# Reviewing a minibinder against a Deinococcus thioredoxin family protein

The surface covered by this binder consisted of one helix and the loop that follows it, with charged side chains set among exposed hydrophobic ones. It belongs to a thioredoxin family protein from Deinococcus, of which the sequence shown may be a single domain.

Target sequence: MPVTRLELCTDHLTIEQRETLLDTVWDALRISPGMVSADGNVELCLSQCGAQVSAEDAPLVRVDGQEYRNVTPERLQTLLRRWSR

Starting minibinder, 84 residues: HHIKRAVEQAEEDFKEANREMNEAFKKYPGSPRLEIADDVRDRAWKLMRKAVTLYNKGASDRKIAIVLIEFAITVAILLHLIFH

Co-folded model of the target and the binder:
Amino acid sequence: MPVTRLELCTDHLTIEQRETLLDTVWDALRISPGMVSADGNVELCLSQCGAQVSAEDAPLVRVDGQEYRNVTPERLQTLLRRWSR
Amino acid sequence: HHIKRAVEQAEEDFKEANREMNEAFKKYPGSPRLEIADDVRDRAWKLMRKAVTLYNKGASDRKIAIVLIEFAITVAILLHLIFH
């Protein structure tokens, strides 16, 4: 079965912003970067967004290549509900 | 550098403990002991992230080492709950 790839773009994030988003993913899915969820459906990856991503777009999240920009921790929680326990 | 390697080892140790926890949950769903282990796992995760954050911010080796010691104790408790 294909694993959904959840990519968190670290570009333009402070350390605090990155850790808050990682905490949000952990609370929802119990995964850290490089791990696959217990049900095998989602893998979390940290990635760099590339030169074309501006600070205005951050935080950027990709779900199997589908991009979501300006993802607050609250919007991330909403996005993650499809896989949450 | 010693402290950097210790932080990297903590990340690897946590990934291994988390894998064991996930396997235990599959074998014994609903176990009250594993529900306690889940809270301990959450604590271990937060300690590991705290060590990484302190290292990245350039905190003293002593501050990082204290967090890593607490992390190691927490993981030991977690593994005891998983296997005993």

The target helix presented I15, E16, R18, E19, L22, D23 and W26, and the loop added R30, S32, P33, G34, M35 and A38. Helix 1 of the binder mostly faced the loop, helix 2 followed the target helix, and both met target W26.

All structures and outcomes here were computed rather than measured, with effects on binding inferred by assessing the interfaces of predicted complexes. Each design made replacements in the incumbent, the best binder so far, and was ranked against it.

## 1. N22->S

Making the replacement N22->S in binder helix 1 gave a design that ranked lower than the start. Asparagine had rested against target A38, which the shorter serine only grazed, a possible reason for the drop. Farther away, binder K57 gained a salt bridge to target E16, while binder T53 lost its hydrogen bond to target E19.

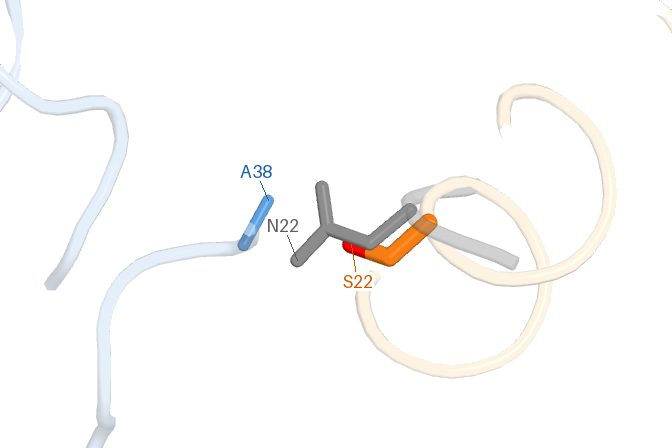
N22->S beside target A38, with the old side chain gray, the new one orange and target residues blue. Throughout, dashed lines are the polar contacts of just the one model drawn; the text counts only contacts that most of the models share.

## 2. F14->V and R49->E

With F14->V in helix 1 and R49->E in helix 2, the design ranked far lower. Phenylalanine had lain against target W26, and arginine had formed a salt bridge with target E19. The variant could not be placed reliably. Lost aromatic surface and repulsion between glutamates were both plausible causes, but could not be separated.

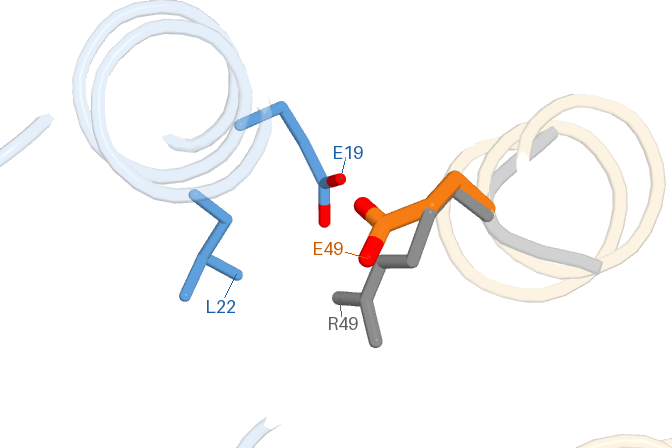
R49->E with target E19 and L22, the variant superimposed on the earlier design's pose.

## 3. R41->L and R49->A

Replacing two helix 2 arginines, R41->L and R49->A, also ranked far lower. Binder R41 had contacted target W26, close to the like charge of target R30, and binder R49 had paired with target E19. No dependable complex emerged. Alanine cannot make that salt bridge, although either replacement could have been responsible.

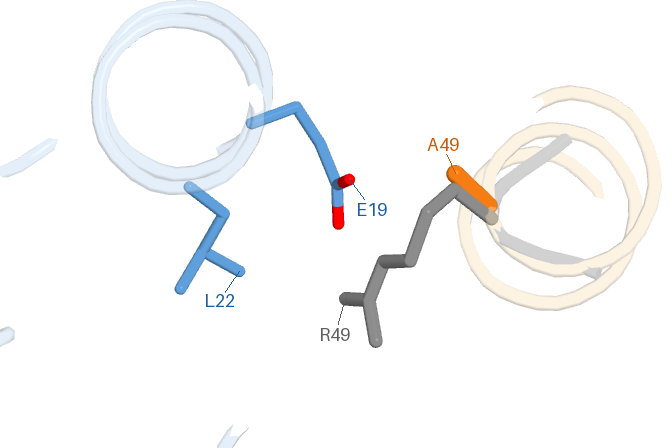
R49->A with target E19 and L22, the variant overlaid on the earlier design's pose.

## 4. W45->Y

The helix 2 replacement W45->Y ranked higher, and this design became the incumbent. Tryptophan had covered target L22, D23 and W26 and hydrogen-bonded to target S32. Tyrosine stayed against W26 while forming hydrogen bonds to D23 and the backbone of L22. A smaller ring tipped with a hydroxyl apparently suited this partly polar patch better.

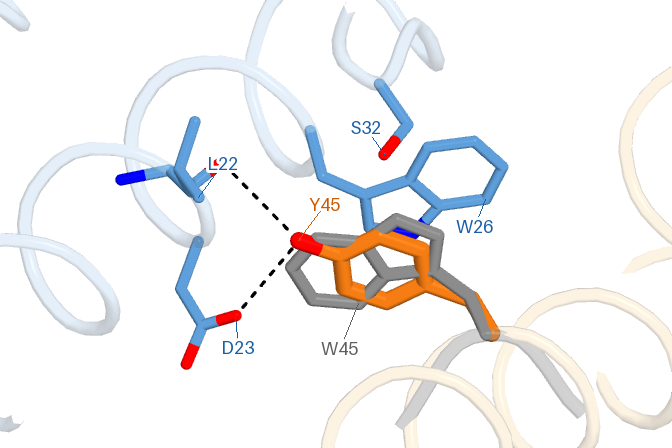
W45->Y among target L22, D23, W26 and S32.

## 5. D42->L

D42->L in helix 2 ranked about level with the incumbent and was not kept. Aspartate had hydrogen-bonded to target W26 and paired with target R30, but sat near the negative charge of target D27. Leucine merely brushed W26, while binder K46 gained a salt bridge to target D23. That bridge and the relief of repulsion may have offset the losses.

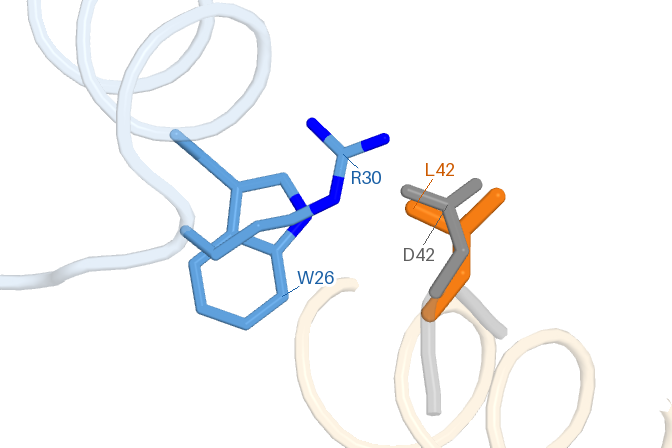
D42->L next to target W26 and R30.

## 6. R41->Y

The design carrying R41->Y in helix 2 ranked far lower. Arginine had leaned on target W26 and R30, whereas tyrosine kept only W26. Binder D38 gained a salt bridge to target R30, but binder K15 and N18 lost their hydrogen bonds to the target backbone at G34 and R30, respectively, and N18 left W26. The rigid ring may have disturbed the seating of helix 1.

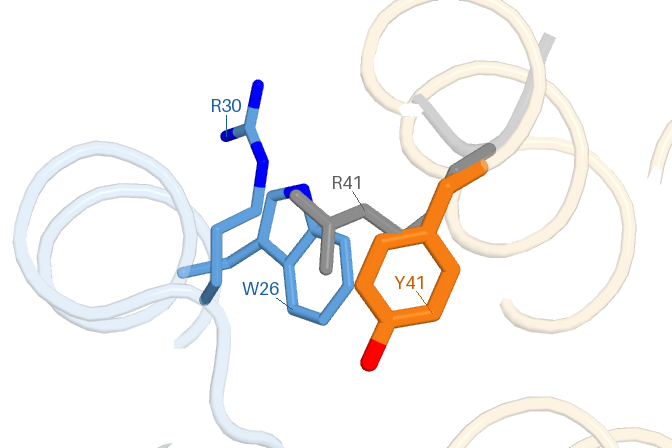
R41->Y alongside target W26 and R30.

## 7. Y45->W and V52->L

Combining the reversal Y45->W with V52->L, both in helix 2, ranked lower. Tryptophan resumed its earlier contacts at the expense of tyrosine's hydrogen bonds. Valine had skimmed target E19, and leucine found no lasting partner. Binder N18 also lost hold of target W26 and the R30 backbone. Given design 4, the reversal was a likely contributor; leucine's share remained unknown.

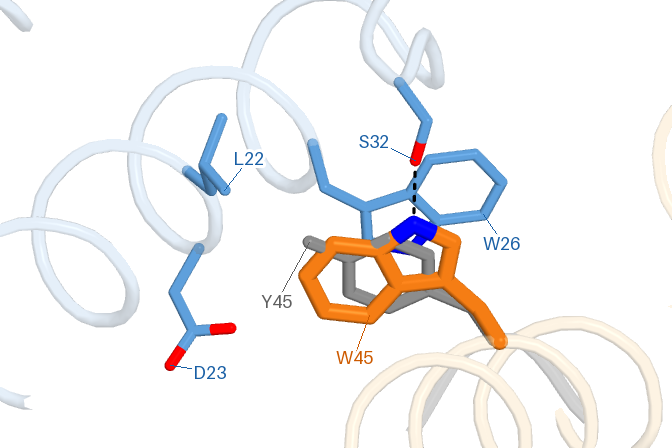
Y45->W with target L22, D23, W26 and S32.

## 8. N22->D

N22->D in helix 1 left the ranking essentially unchanged, so asparagine stayed. Both side chains sat against target A38. Aspartate has nearly the shape of asparagine, which suggested that fit mattered more than charge at this edge of the interface.

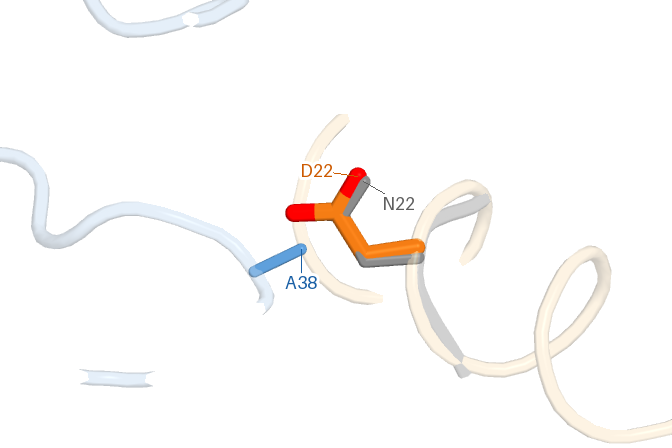
N22->D beside target A38.

## 9. F14->M and R41->D

Together, F14->M in helix 1 and R41->D in helix 2 ranked on a par with the incumbent, and neither was retained. Methionine only lightly touched target W26 and M35, where phenylalanine had packed. Aspartate kept contact with W26 and turned the repulsion with target R30 into a salt bridge.

Binder D38 and K46 gained bridges to target R30 and D27, respectively. However, binder D42 lost its bridge to R30, and binder Y45 lost its hydrogen bonds to target L22 and D23. Gains and losses seemed to cancel.

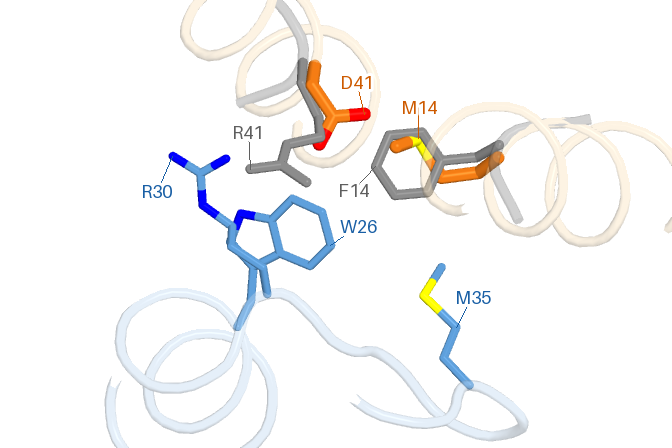
R41->D and F14->M with target W26, R30 and M35.

## 10. R49->Y

On its own, R49->Y in helix 2 ranked far lower. Arginine had supplied the salt bridge to target E19, and the variant had no reliable predicted placement. Loss of the positive charge probably mattered, as it may have in designs 2 and 3, although the bulky ring could also have fitted poorly.

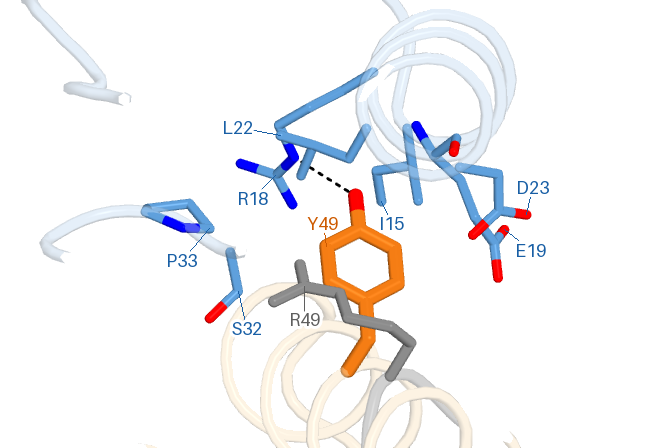
R49->Y with target I15, R18, E19, L22, D23, S32 and P33.

## 11. F14->I and Y45->F

A lower ranking followed F14->I in helix 1 paired with Y45->F in helix 2. Isoleucine lost target W26 and scarcely reached target M35. Phenylalanine at binder position 45 lay against target W26 and S32, but had no hydroxyl to bond with target D23 or the L22 backbone. Either loss could have explained the result.

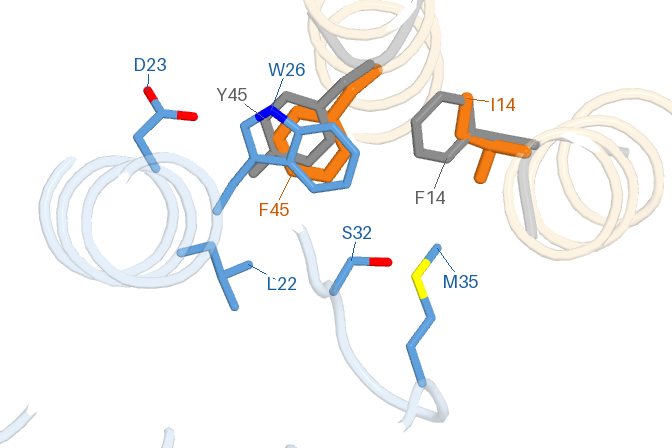
Y45->F and F14->I with target L22, D23, W26, S32 and M35.

## 12. F14->Y

Adding a hydroxyl through F14->Y in helix 1 ranked far lower. Phenylalanine had nestled against target W26 and M35, but the variant's position was too uncertain for contacts to be read. One possibility was that this nonpolar spot offered the hydroxyl neither room nor a hydrogen-bonding partner.

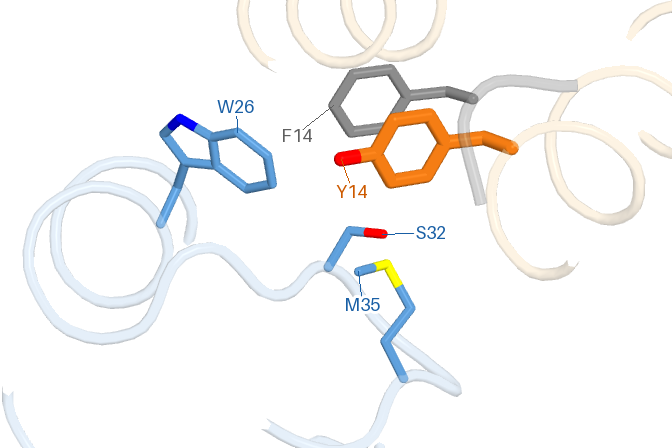
F14->Y near target W26, S32 and M35.

## 13. N22->V

The N22->V design, altered in helix 1, ranked lower. Valine still met target A38, and binder K46 gained a salt bridge to target D27. Yet binder K15 and N18 lost their hydrogen bonds to the target loop's backbone, and N18 came away from target W26. Valine branches close to the backbone and may have shifted how helix 1 met the loop.

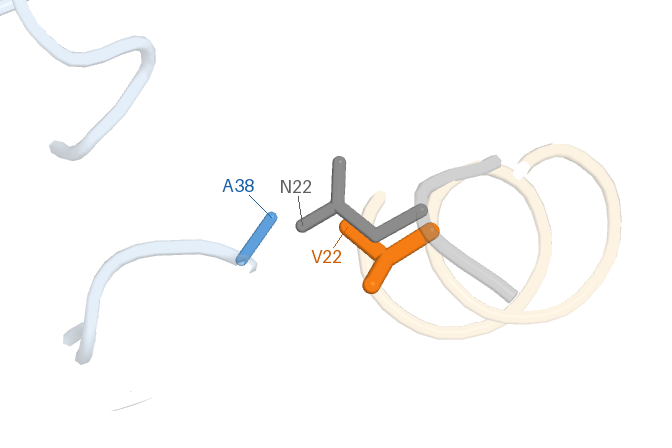
N22->V beside target A38.

## 14. Y45->D

With Y45->D in helix 2, the design ranked lower. Aspartate still contacted target W26 and formed a hydrogen bond to target S32, but the bonds to target D23 and the L22 backbone were gone. It also placed a negative charge near D23, which probably added to the cost.

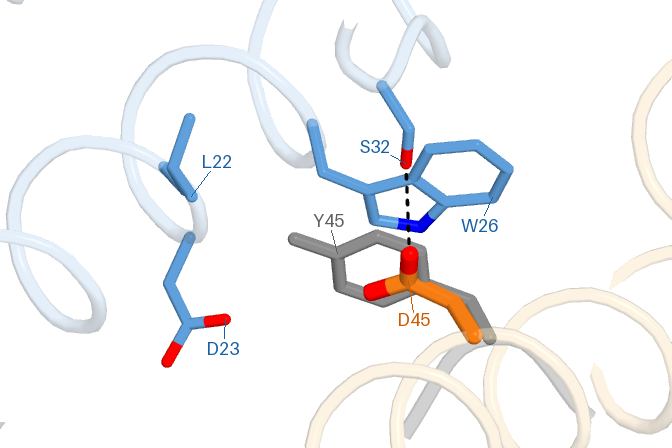
Y45->D among target L22, D23, W26 and S32.

## 15. D42->T and T53->V

The helix 2 pair D42->T and T53->V ranked higher, and both joined Y45 in the new incumbent. Threonine 42 kept the hydrogen bond to target W26 and added packing there, giving up both the bridge to target R30 and the repulsion from target D27. Valine 53 settled against target I15 and E19, which its predecessor had hardly reached.

Binder D38 and K46 gained salt bridges to target R30 and D23, respectively, while binder R49 came near the like charge of target R18. This comparison alone could not divide the credit.

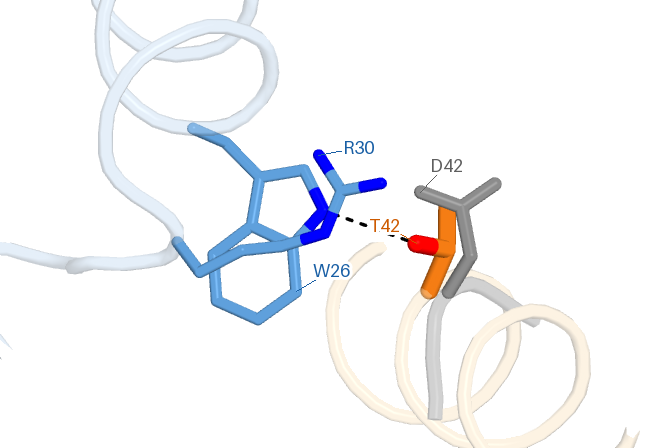
D42->T next to target W26 and R30.

## 16. T42->F and Y45->H

Introducing T42->F and Y45->H into helix 2 sent the ranking far lower. Phenylalanine touched target W26 without threonine's hydrogen bond. Histidine contacted W26 and bonded to target S32, but no longer to target L22 or D23. Binder D38 lost its bridge to target R30, while binder K15 gained packing against target G34. The lost polar contacts were a plausible cause, with neither replacement isolated.

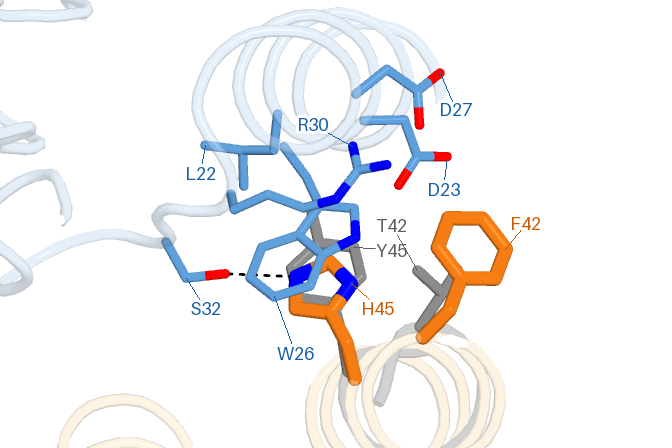
Y45->H and T42->F with target L22, D23, W26, D27, R30 and S32.

## 17. V53->T

The single reversal V53->T in helix 2 ranked lower, so valine remained. Threonine made a hydrogen bond to target E19 in place of valine's packing against target I15 and E19. Because the two are similar in size, nonpolar contact appeared more useful here than a bond competing with water. This supported a role for valine in design 15, leaving that of binder T42 unsettled.

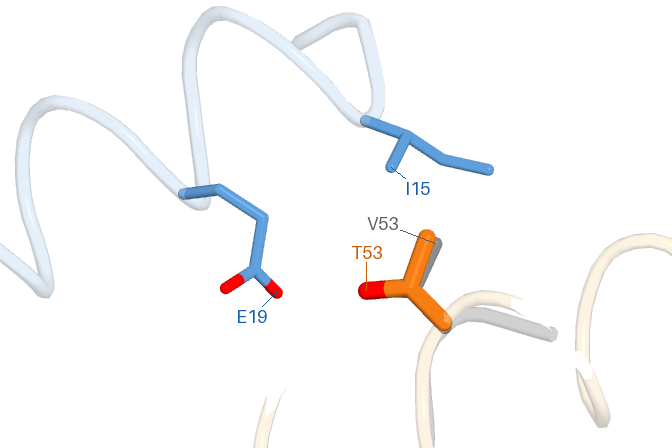
V53->T with target I15 and E19.

## 18. F25->Y

F25->Y in helix 1 made no appreciable difference to the ranking and was not carried forward. Neither ring made persistent contact with the target, so the added hydroxyl presumably had little to act on.

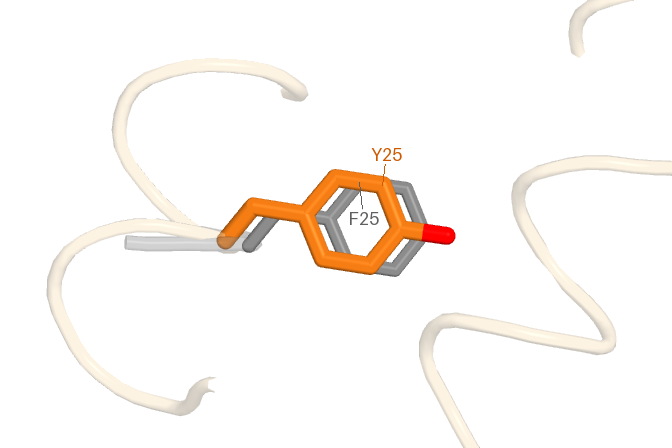
F25->Y, with no target residue near enough to be drawn.

## 19. N56->E

With N56->E in helix 2, the design ranked higher and took over as incumbent. Asparagine had only just reached target R18, whereas the longer, negatively charged glutamate formed a salt bridge with it. Neighbouring binder K57 also gained a bridge to target E16. Complementary charges likely helped secure this end of the interface.

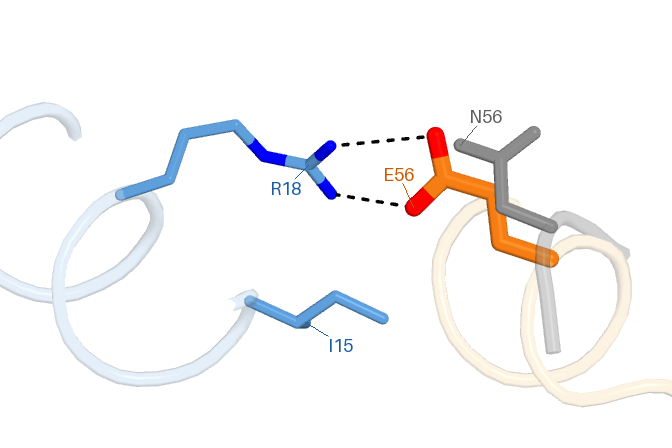
N56->E with target I15 and R18.

## The final design and what this target wants

Design 19 was the best overall and ranked far higher than the start, carrying D42->T, W45->Y, T53->V and N56->E. Its interface was predicted with confidence.

Final sequence: HHIKRAVEQAEEDFKEANREMNEAFKKYPGSPRLEIADDVRTRAYKLMRKAVVLYEKGASDRKIAIVLIEFAITVAILLHLIFH

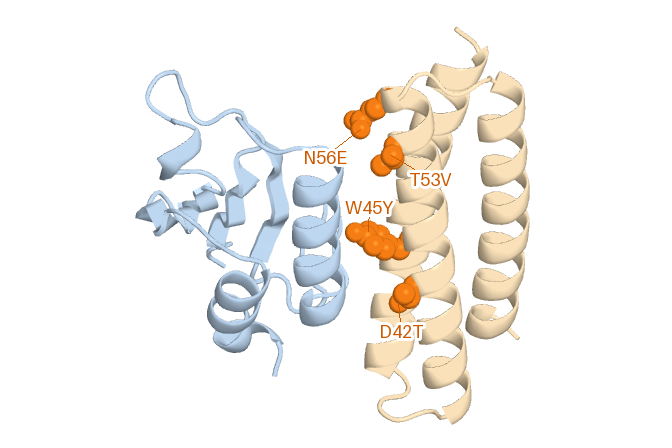
The whole final complex, with the target pale blue, the binder pale orange and side chains that differ from the start as orange spheres.

The predictions favored a binder that surrounded target W26, here with F14, N18, R41, T42 and Y45. Position 45 did best as tyrosine, whose ring met W26 while it bonded to target D23 and the L22 backbone. Position 14 was safest as phenylalanine, and threonine at 42 offered both packing and a hydrogen bond.

Along the target helix, the favored binder had arginine at 49 for target E19, a small nonpolar valine at 53 for target I15, and glutamate at 56 for target R18. Binder D38, K46 and K57 added salt bridges, and K15 and N18 held the target loop's backbone, though none of these was varied. Binder position 22 accepted asparagine or aspartate.

The predictions argued against replacing binder R49, and against tyrosine at 14 or 41, tryptophan or aspartate at 45, serine or valine at 22, and threonine at 53. An extra salt bridge did not ensure a higher rank, so new charge pairs looked most useful when the contacts around target W26 and the loop stayed intact.